Side-chain swaps in a minibinder against a molecular chaperone

The target, a molecular chaperone or one domain of it: MKTFLKAATLAVAMISVPAVNAAEVQKVGVVFPSKIMKESPQRERIIKKLEAEFKARYEALQSLEKEITKLEKSLKRDAELMNNDEVTAMQRKVEVKLSEYKLNRKAFEEDNRRRQGEEQQKALVVVRDVIDAVAKEQGYDIILNGEQIVFAKPAYDISDVVIEEISKK

The starting binder, 66 residues long: LAEKYKKKLEKFIKKAKEHDEKNPRLIKKLIRFAKAIYKYEKTGDEDALEKAYNSVDLFFLLLHPE

Structure prediction before any mutation:
Amino acid sequence: MKTFLKAATLAVAMISVPAVNAAEVQKVGVVFPSKIMKESPQRERIIKKLEAEFKARYEALQSLEKEITKLEKSLKRDAELMNNDEVTAMQRKVEVKLSEYKLNRKAFEEDNRRRQGEEQQKALVVVRDVIDAVAKEQGYDIILNGEQIVFAKPAYDISDVVIEEISKK
Amino acid sequence: LAEKYKKKLEKFIKKAKEHDEKNPRLIKKLIRFAKAIYKYEKTGDEDALEKAYNSVDLFFLLLHPE
């Protein structure tokens, strides 16, 4: 009688196993886009690209500012040794150069903001493509933006995997 | 003049700390700027000092404005 009861218990346990396949196990990942952008090699790529793009304009601005400062100092130091026509001409030269500096500086700042936004948008497209590839390769059903949710356990965070995959590009 | 650039160096270091900036090129630029200030005090080489300053300042204008 004990042998039958042990065999029946084992048979019931075996019957119970197949019923679990209907429960969908969703594989969920979380990404932190700000972390990915900050730690990605894309950030250094953007810095280098913009440095090369803006270097000449920045140097021209610095040269113009230095020239204005030199003229202002000369005017302040030497005005008593100059006739009225000479003082007026130097004052006008300073005013023209200052106007040029202000205009060119404003244009530089506007172009910097625009170019930063353009490069960041391109980088986000790359990040999105890599996230999609990681999801397909590793079988994620959903990847959430960790910056838009209240909480996720650290084990769900796949940002480092995404950063590593971006680094291969 | 050297005091002006020393204050600028301190401001850059503070800004790098505030942003938790660890870019190795920025660190090299900051070291070169510090060395250029010291060299300027010894030799008066204003051109090298200005170039070192401009390199750091451009980095911050592009990716850490303000």
């Amino acid at each position: 009688m004990k042998t039958f009861l042990k065999a029946a218990t084992l048979a019931v346990a075996m019957i119970s196993v197949p019923a679990v396949n209907a429960a969908e196990v969703q594989k969920v990942g979380v990404v932190f886009p700000s972390k990915i952008m900050k730690e990605s090699p894309q950030r250094e790529r953007i810095i280098k690209k913009l440095e090369a793009e803006f270097k000449a304009r920045y140097e021209a601005l610095q040269s113009l500012e230095k020239e204005i400062t030199k003229l202002e100092k000369s005017l302040k130091r030497d005005a008593e040794l100059m006739n009225n026509d000479e003082v007026t001409a130097m004052q006008r030269k300073v005013e023209v150069k200052l106007s040029e500096y202000k205009l060119n500086r404003k244009a530089f700042e506007e172009d910097n903001r625009r170019r930063q936004g353009e490069e960041q948008q391109k980088a986000l497209v790359v990040v999105r493509d890599v996230i999609d590839a990681v999801a397909k390769e590793q079988g994620y059903d959903i990847i959430l933006n960790g910056e838009q949710i209240v909480f996720a356990k650290p084990a769900y965070d796949i940002s480092d995997v995404v950063i590593e995959e971006i680094s291969k590009k | 003049l050297a005091e002006k650039y020393k204050k600028k160096l301190e401001k850059f270091i503070k800004k790098a700390k505030e942003h938790d900036e660890k870019n190795p090129r920025l660190i090299k630029k900051l070291i070169r700027f510090a060395k250029a200030i010291y060299k300027y005090e010894k030799t008066g080489d204003e051109d090298a000092l200005e170039k070192a300053y401009n390199s750091v300042d451009l980095f911050f204008l592009l990716l850490h404005p303000e």

The site is helical. Target I47, L50, F54, Y58 and F108 offer nonpolar surface among charged and polar neighbours such as R43, E44, K48, E51, N112 and Q116. The binder lays its third helix across this surface, while its second helix and nearby loops meet the charged residues.

Every structure and binding outcome here is computed, and nothing is measured. Each mutant is compared with the parent, the best design so far, and its swaps carry forward only if it becomes the new parent. Residues belong to the binder unless marked as the target's.

1. What do F59->I and L61->F, both in the third helix, do to the starting design? Result: Predicted binding is greatly reduced. In the parent, F59 rests on target I47, while L61 lies against target Y58 and hydrogen-bonds through its backbone to target N112. The mutant cannot be placed reliably, so its contacts are unknown and neither swap can be singled out.

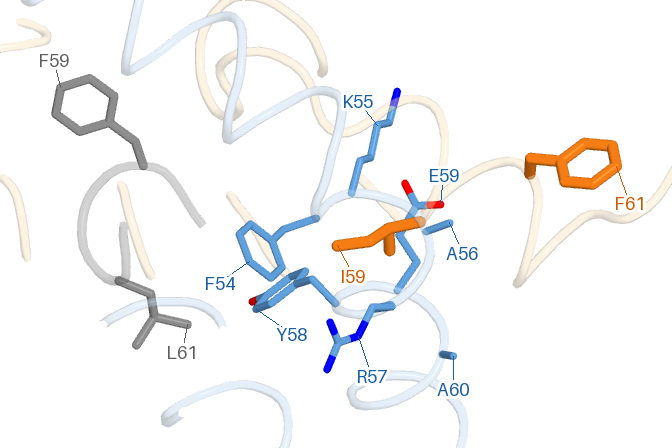
F59->I and L61->F laid onto the parent's pose near target F54, K55 and Y58, with old side chains gray, new ones orange and target residues blue. The close-ups each come from a single predicted structure, whose polar contacts are dashed; the discussion ignores those that don't recur across predictions.

2. How does the binder fare with E21->Q and L63->Y? Result: Predicted binding is essentially unchanged. Neutral Q21 gives up a loop salt bridge to target R43, while Y63, at the end of the third helix, keeps leucine's contact with target I47 and also reaches that arginine. The loss and gain may cancel, or both may matter little.

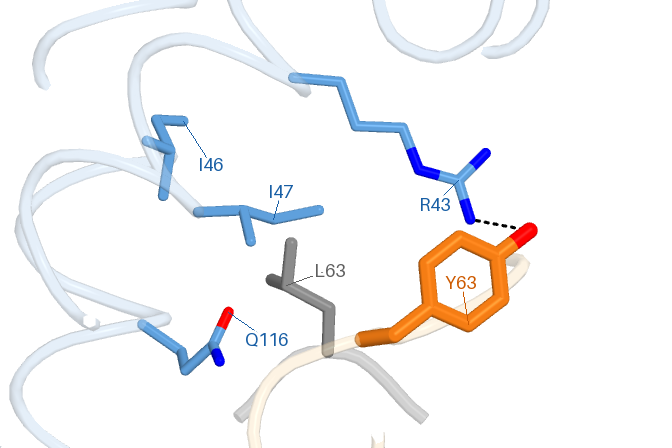
L63->Y beside target R43, I47 and Q116.

3. What follows from R25->Y in the second helix and N54->M in the third? Result: Computed binding goes up, and this mutant becomes the parent. R25 forms salt bridges with target E44 and E51 but sits near the like charge of target K48. Y25 instead lies along target E44, I47, K48 and E51, hydrogen-bonding to the last. M54 stays against target Y58 and Q62, without asparagine's hydrogen bond to the latter. Less repulsion and more buried surface are plausible reasons, though the swaps share the credit.

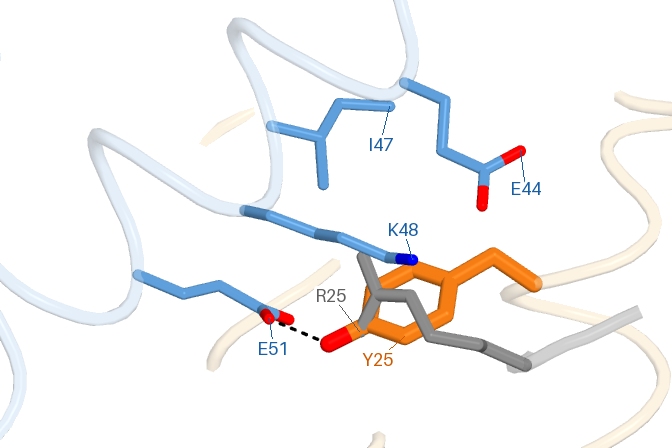
R25->Y among target E44, I47, K48 and E51.

4. What happens with E21->W and L61->V? Result: The modelled interface deteriorates sharply. W21 loses the salt bridge to target R43 and finds no lasting partner. L61 spans target Y58 and F108 in this parent, but the shorter valine retains only the phenylalanine. Lost reach, and valine's poorer fit to a helix, may both contribute.

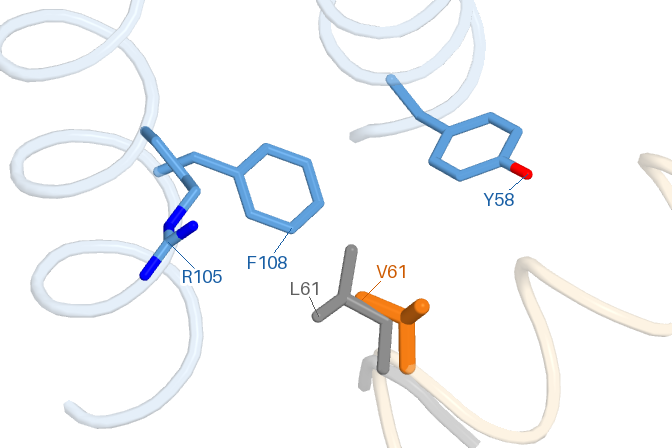
L61->V near target Y58, R105 and F108.

5. How do E21->Q and Y25->F compare with the parent? Result: Computed binding goes far down. Q21 again lets go of target R43. Lacking the hydroxyl, F25 cannot hydrogen-bond to target E51, and it keeps contact only with target E44 and K48. Since E21->Q is tolerated in mutant 2, the missing hydroxyl is the likelier cause, although that comparison involves another parent and partner swap.

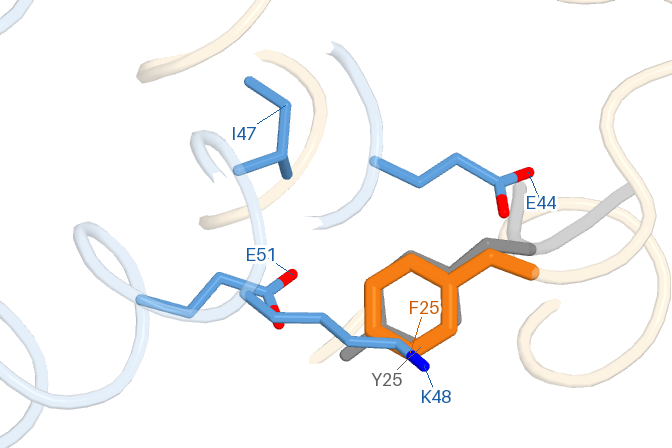
Y25->F with target E44, I47, K48 and E51.

6. What is the effect of E21->D with F59->Y? Result: Predicted binding is improved, and both swaps pass into the new parent. The shorter D21 only grazes target R43, where glutamate makes a salt bridge, and Y59 rests on target I47 as phenylalanine does. These contacts do not explain the gain. A hydroxyl might simply suit the polar surroundings of that isoleucine.

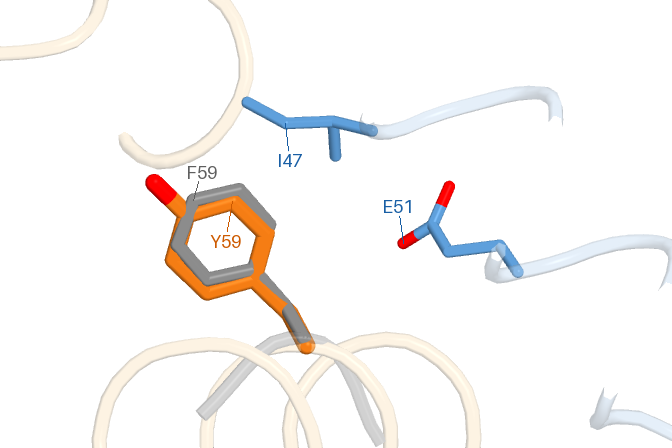
F59->Y beside target I47 and E51.

7. Where do Y25->E and L62->S leave the design? Result: Predicted binding is severely reduced, and the binder adopts another pose. The parent's L62 nestles among target L50, E51, F54, F108 and N112, with backbone hydrogen bonds to target N112 and Q116. S62 meets target Y58 instead, and E25 holds none of tyrosine's contacts. Serine is probably too small and polar for the leucine's place, and glutamate may be repelled by target E44 and E51.

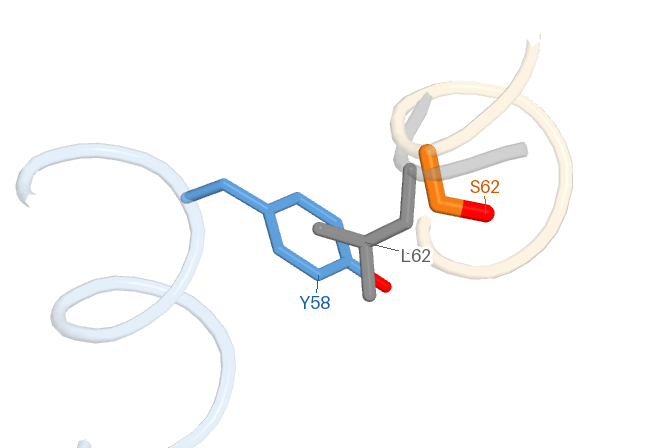
L62->S near target Y58, with the old binder laid onto the new pose.

8. What comes of S55->D and L58->H in the third helix? Result: The modelled interface deteriorates. S55 only brushes target E51, and aspartate brings a like charge close to it. H58 keeps leucine's neighbours, target E51, K55 and Y58, but is more polar, and L62 slips off target L50. Repulsion, poorer packing or both could be responsible.

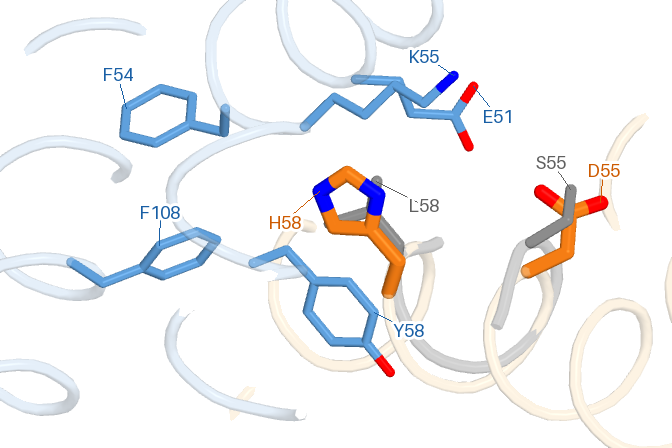
S55->D and L58->H near target E51, K55 and Y58.

9. How does a mutant with K29->I and S55->E perform? Result: Computed binding goes down. I29, in the second helix, cannot replace lysine's salt bridge to target E51, and E55, like serine, hardly meets that residue. Y25 also loses contact with target E44. The missing charge pair is the simplest explanation, though it is not tested alone.

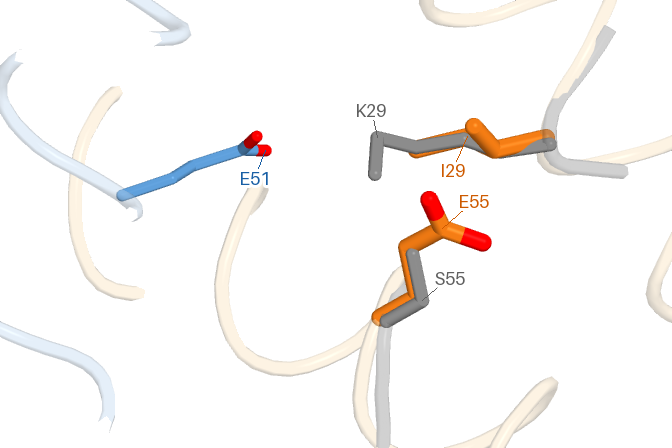
K29->I and S55->E around target E51.

10. What do K29->E and E50->W do together? Result: A large drop in predicted binding follows. E29 abandons the salt bridge to target E51. In the third helix, W50 leans on target K66 but cannot pair with its charge as glutamate does, and L58 comes away from target K55. Losing charge complementarity at separate parts of the site probably adds up.

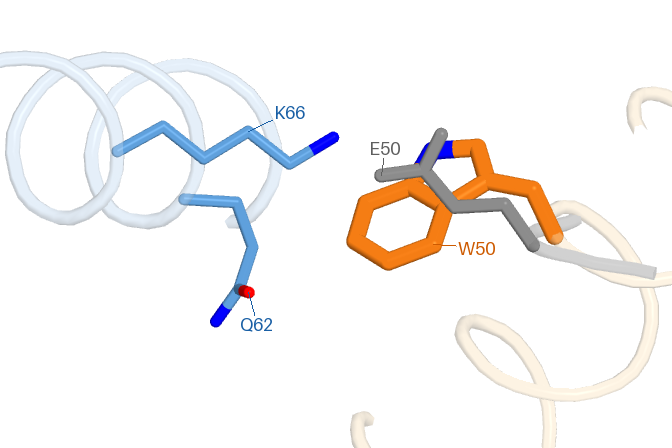
E50->W beside target Q62 and K66.

11. What about D20->G and L63->M? Result: Computed binding stays about level. Neither aspartate nor glycine at loop position 20 engages the target consistently, and M63 takes over leucine's contact with target I47. A flexible nonpolar side chain of similar size appears to do the same job.

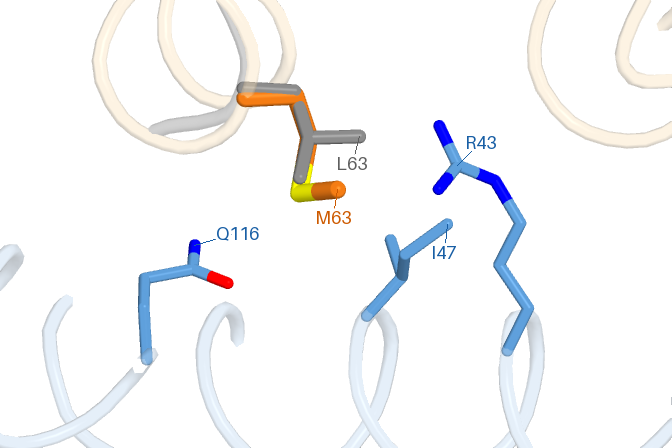
L63->M near target R43, I47 and Q116.

12. How does the interface respond to L58->H and L62->K? Result: Predicted binding is greatly reduced. The parent's leucines cover much of the nonpolar patch, including target L50, F54, Y58 and F108, and no trustworthy pose emerges for the mutant. Burying a lysine charge there is likely to be costly, but there are no new contacts to confirm this, and H58 may contribute.

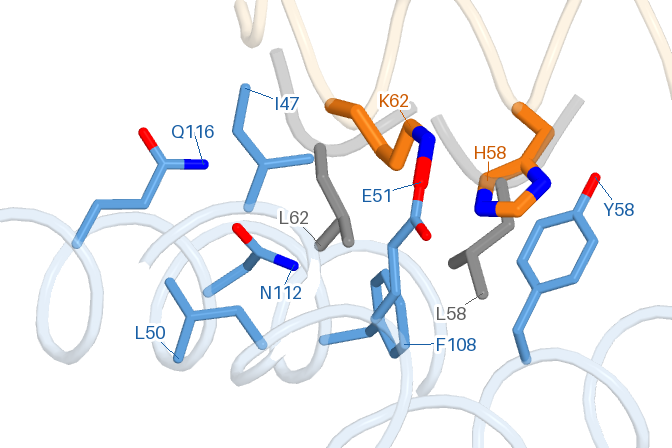
L58->H and L62->K with target L50, E51, Y58 and F108.

13. What happens when K29->I is paired with D57->N? Result: Computed binding goes down steeply. The salt bridge to target E51 disappears. N57, in the third helix, keeps aspartate's hydrogen bond to target Y58 but no longer sits snugly against it. New salt bridges from D20 to target K38 and from D21 to target R43 do not compensate. Mutant 9 shares K29->I and suffers less, which suggests that D57->N carries its own cost.

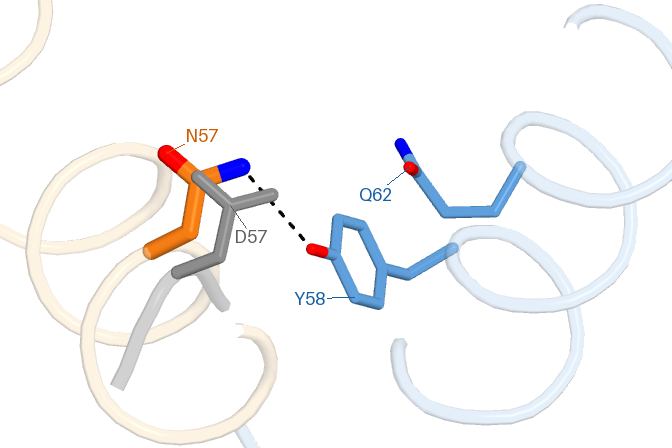
D57->N beside target Y58 and Q62.

14. What is the outcome of E10->K and Y59->F? Result: Predicted binding is reduced. Position 10, in the first helix, has no lasting target contact with either side chain, and F59 still meets target I47, so the contacts offer no explanation. Together with mutant 6, this points to a preference for tyrosine at 59, though each comparison includes a second swap.

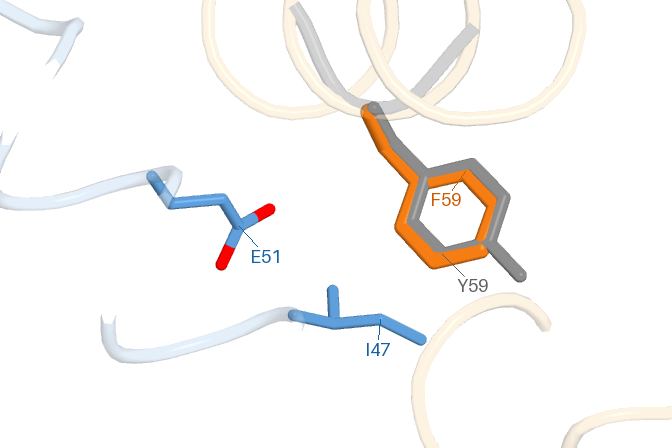
Y59->F near target I47 and E51.

15. How do L58->K and Y59->R affect the design? Result: The modelled interface deteriorates badly. K58 stays on target E51 and Y58 but loses target K55. R59 keeps target I47 and adds salt bridges to target E44 and E51, while Y25 loses its hold on target I47 and E51, hydrogen bond included. Arginine may be competing with Y25, so new salt bridges need not bring a net gain.

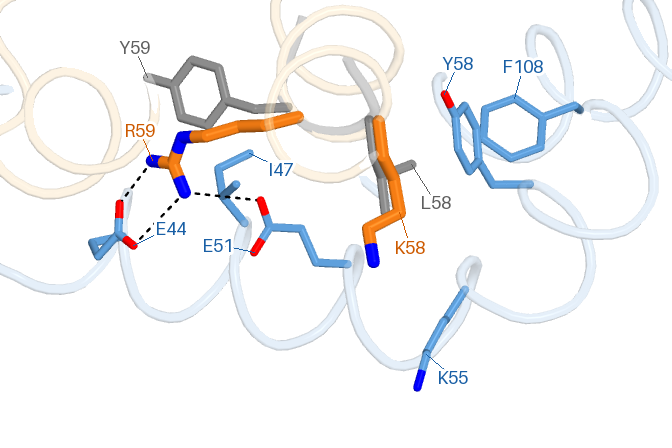
L58->K and Y59->R among target E44, I47, E51, K55 and Y58.

16. What do N23->W and S55->R bring? Result: Computed binding goes far down, and the binder sits differently. In the parent, loop residue N23 skims target R43 and I47, and S55 skims target E51. W23 finds no stable partner, while R55 ends up in faint contact with target E65 and T69. One or both positions may lack room for so large a side chain in the original pose.

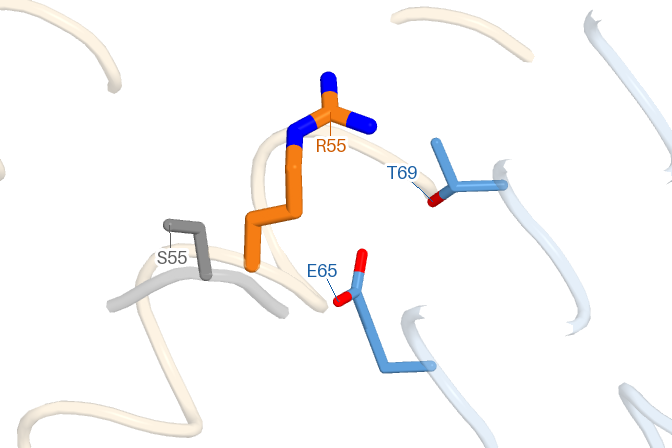
S55->R near target E65 and T69, with the old binder laid onto the new pose.

17. How does the design fare with N23->S and L63->F? Result: Predicted binding is about the same. S23 drops asparagine's marginal contacts. F63 extends from target I47 to target L50 and Q116, but L62 loses target L50, so the larger ring seems to redistribute packing more than add to it.

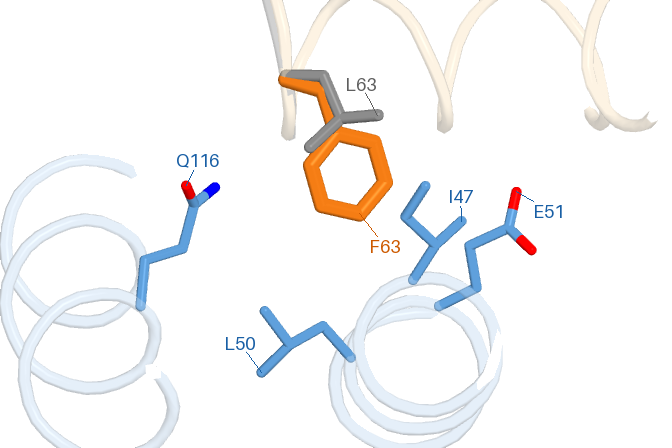
L63->F with target I47, L50 and Q116.

18. What follows from N23->D and K29->A? Result: The modelled interface deteriorates. D23 turns a glancing contact with target R43 into close packing and a salt bridge, while A29 forfeits the bridge to target E51. The new pair in the loop apparently cannot make up for the one lost from the helix.

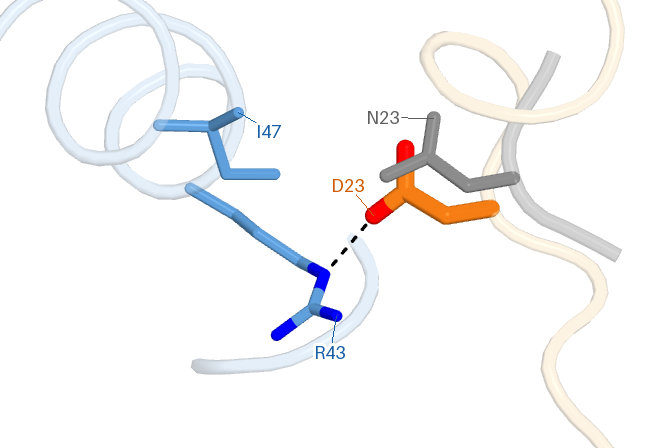
N23->D beside target R43 and I47.

19. What is the effect of E50->I with L61->K? Result: Computed binding is essentially unchanged. I50 loses the salt bridge to target K66, and K61 only brushes target Y58, F108 and N112, where leucine lies firmly against the aromatic rings. M54 gains a contact with target E59, which may offset the losses, or those interactions may be dispensable. This also hints that K29->E matters more in mutant 10 than the broken bridge at position 50.

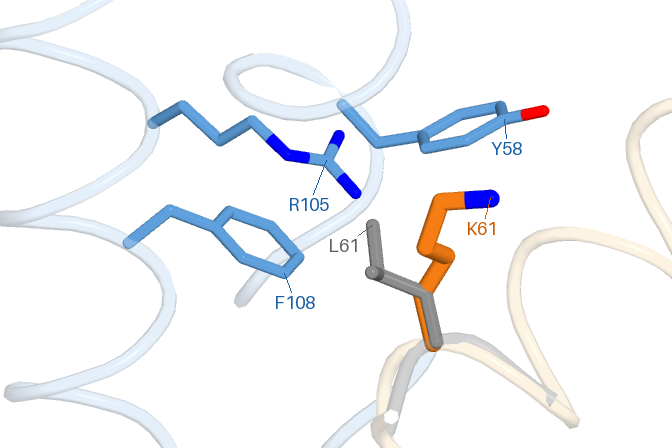
L61->K near target Y58, R105 and F108.

The best design is mutant 6, which carries R25->Y, N54->M, E21->D and F59->Y. Its predicted binding is greatly improved over the start, and its interface is modelled with confidence.

Its sequence: LAEKYKKKLEKFIKKAKEHDDKNPYLIKKLIRFAKAIYKYEKTGDEDALEKAYMSVDLYFLLLHPE

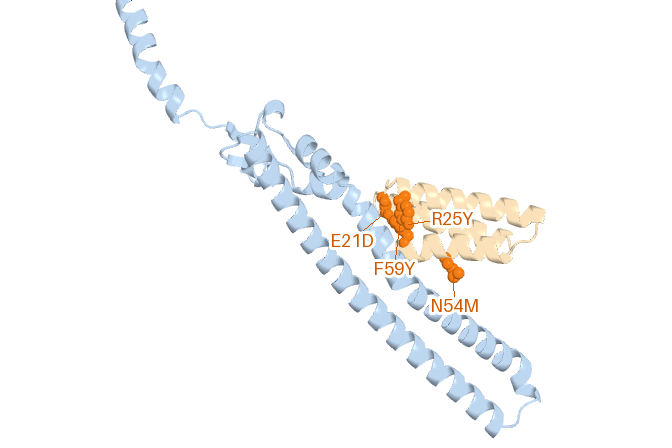
The whole final complex, with the target pale blue, the binder pale orange and the side chains that differ from the start as orange spheres.

The predictions favor a nonpolar face on the third helix, with leucine at 62 among target L50, F54 and F108, and leucine at 58 against target E51, K55 and Y58. Beside these, D57 and M54 meet target Y58, and tyrosine appears preferable to phenylalanine at 59, on target I47. From the second helix, the predictions favor tyrosine at 25, whose ring covers surface while its hydroxyl can bond to target E51, and lysine at 29 to pair with the same glutamate. All these preferences are inferred from paired swaps.

There is more freedom at 63, which accepts methionine and aromatic rings. The salt bridges from 21 and 50 can be spared in some combinations, and 61 accepts lysine, although mutants with valine or phenylalanine there fare poorly. The predictions argue against polar or charged replacements at 58 and 62, charged side chains at 55, removal of K29, and new salt bridges that come at the expense of Y25's contacts.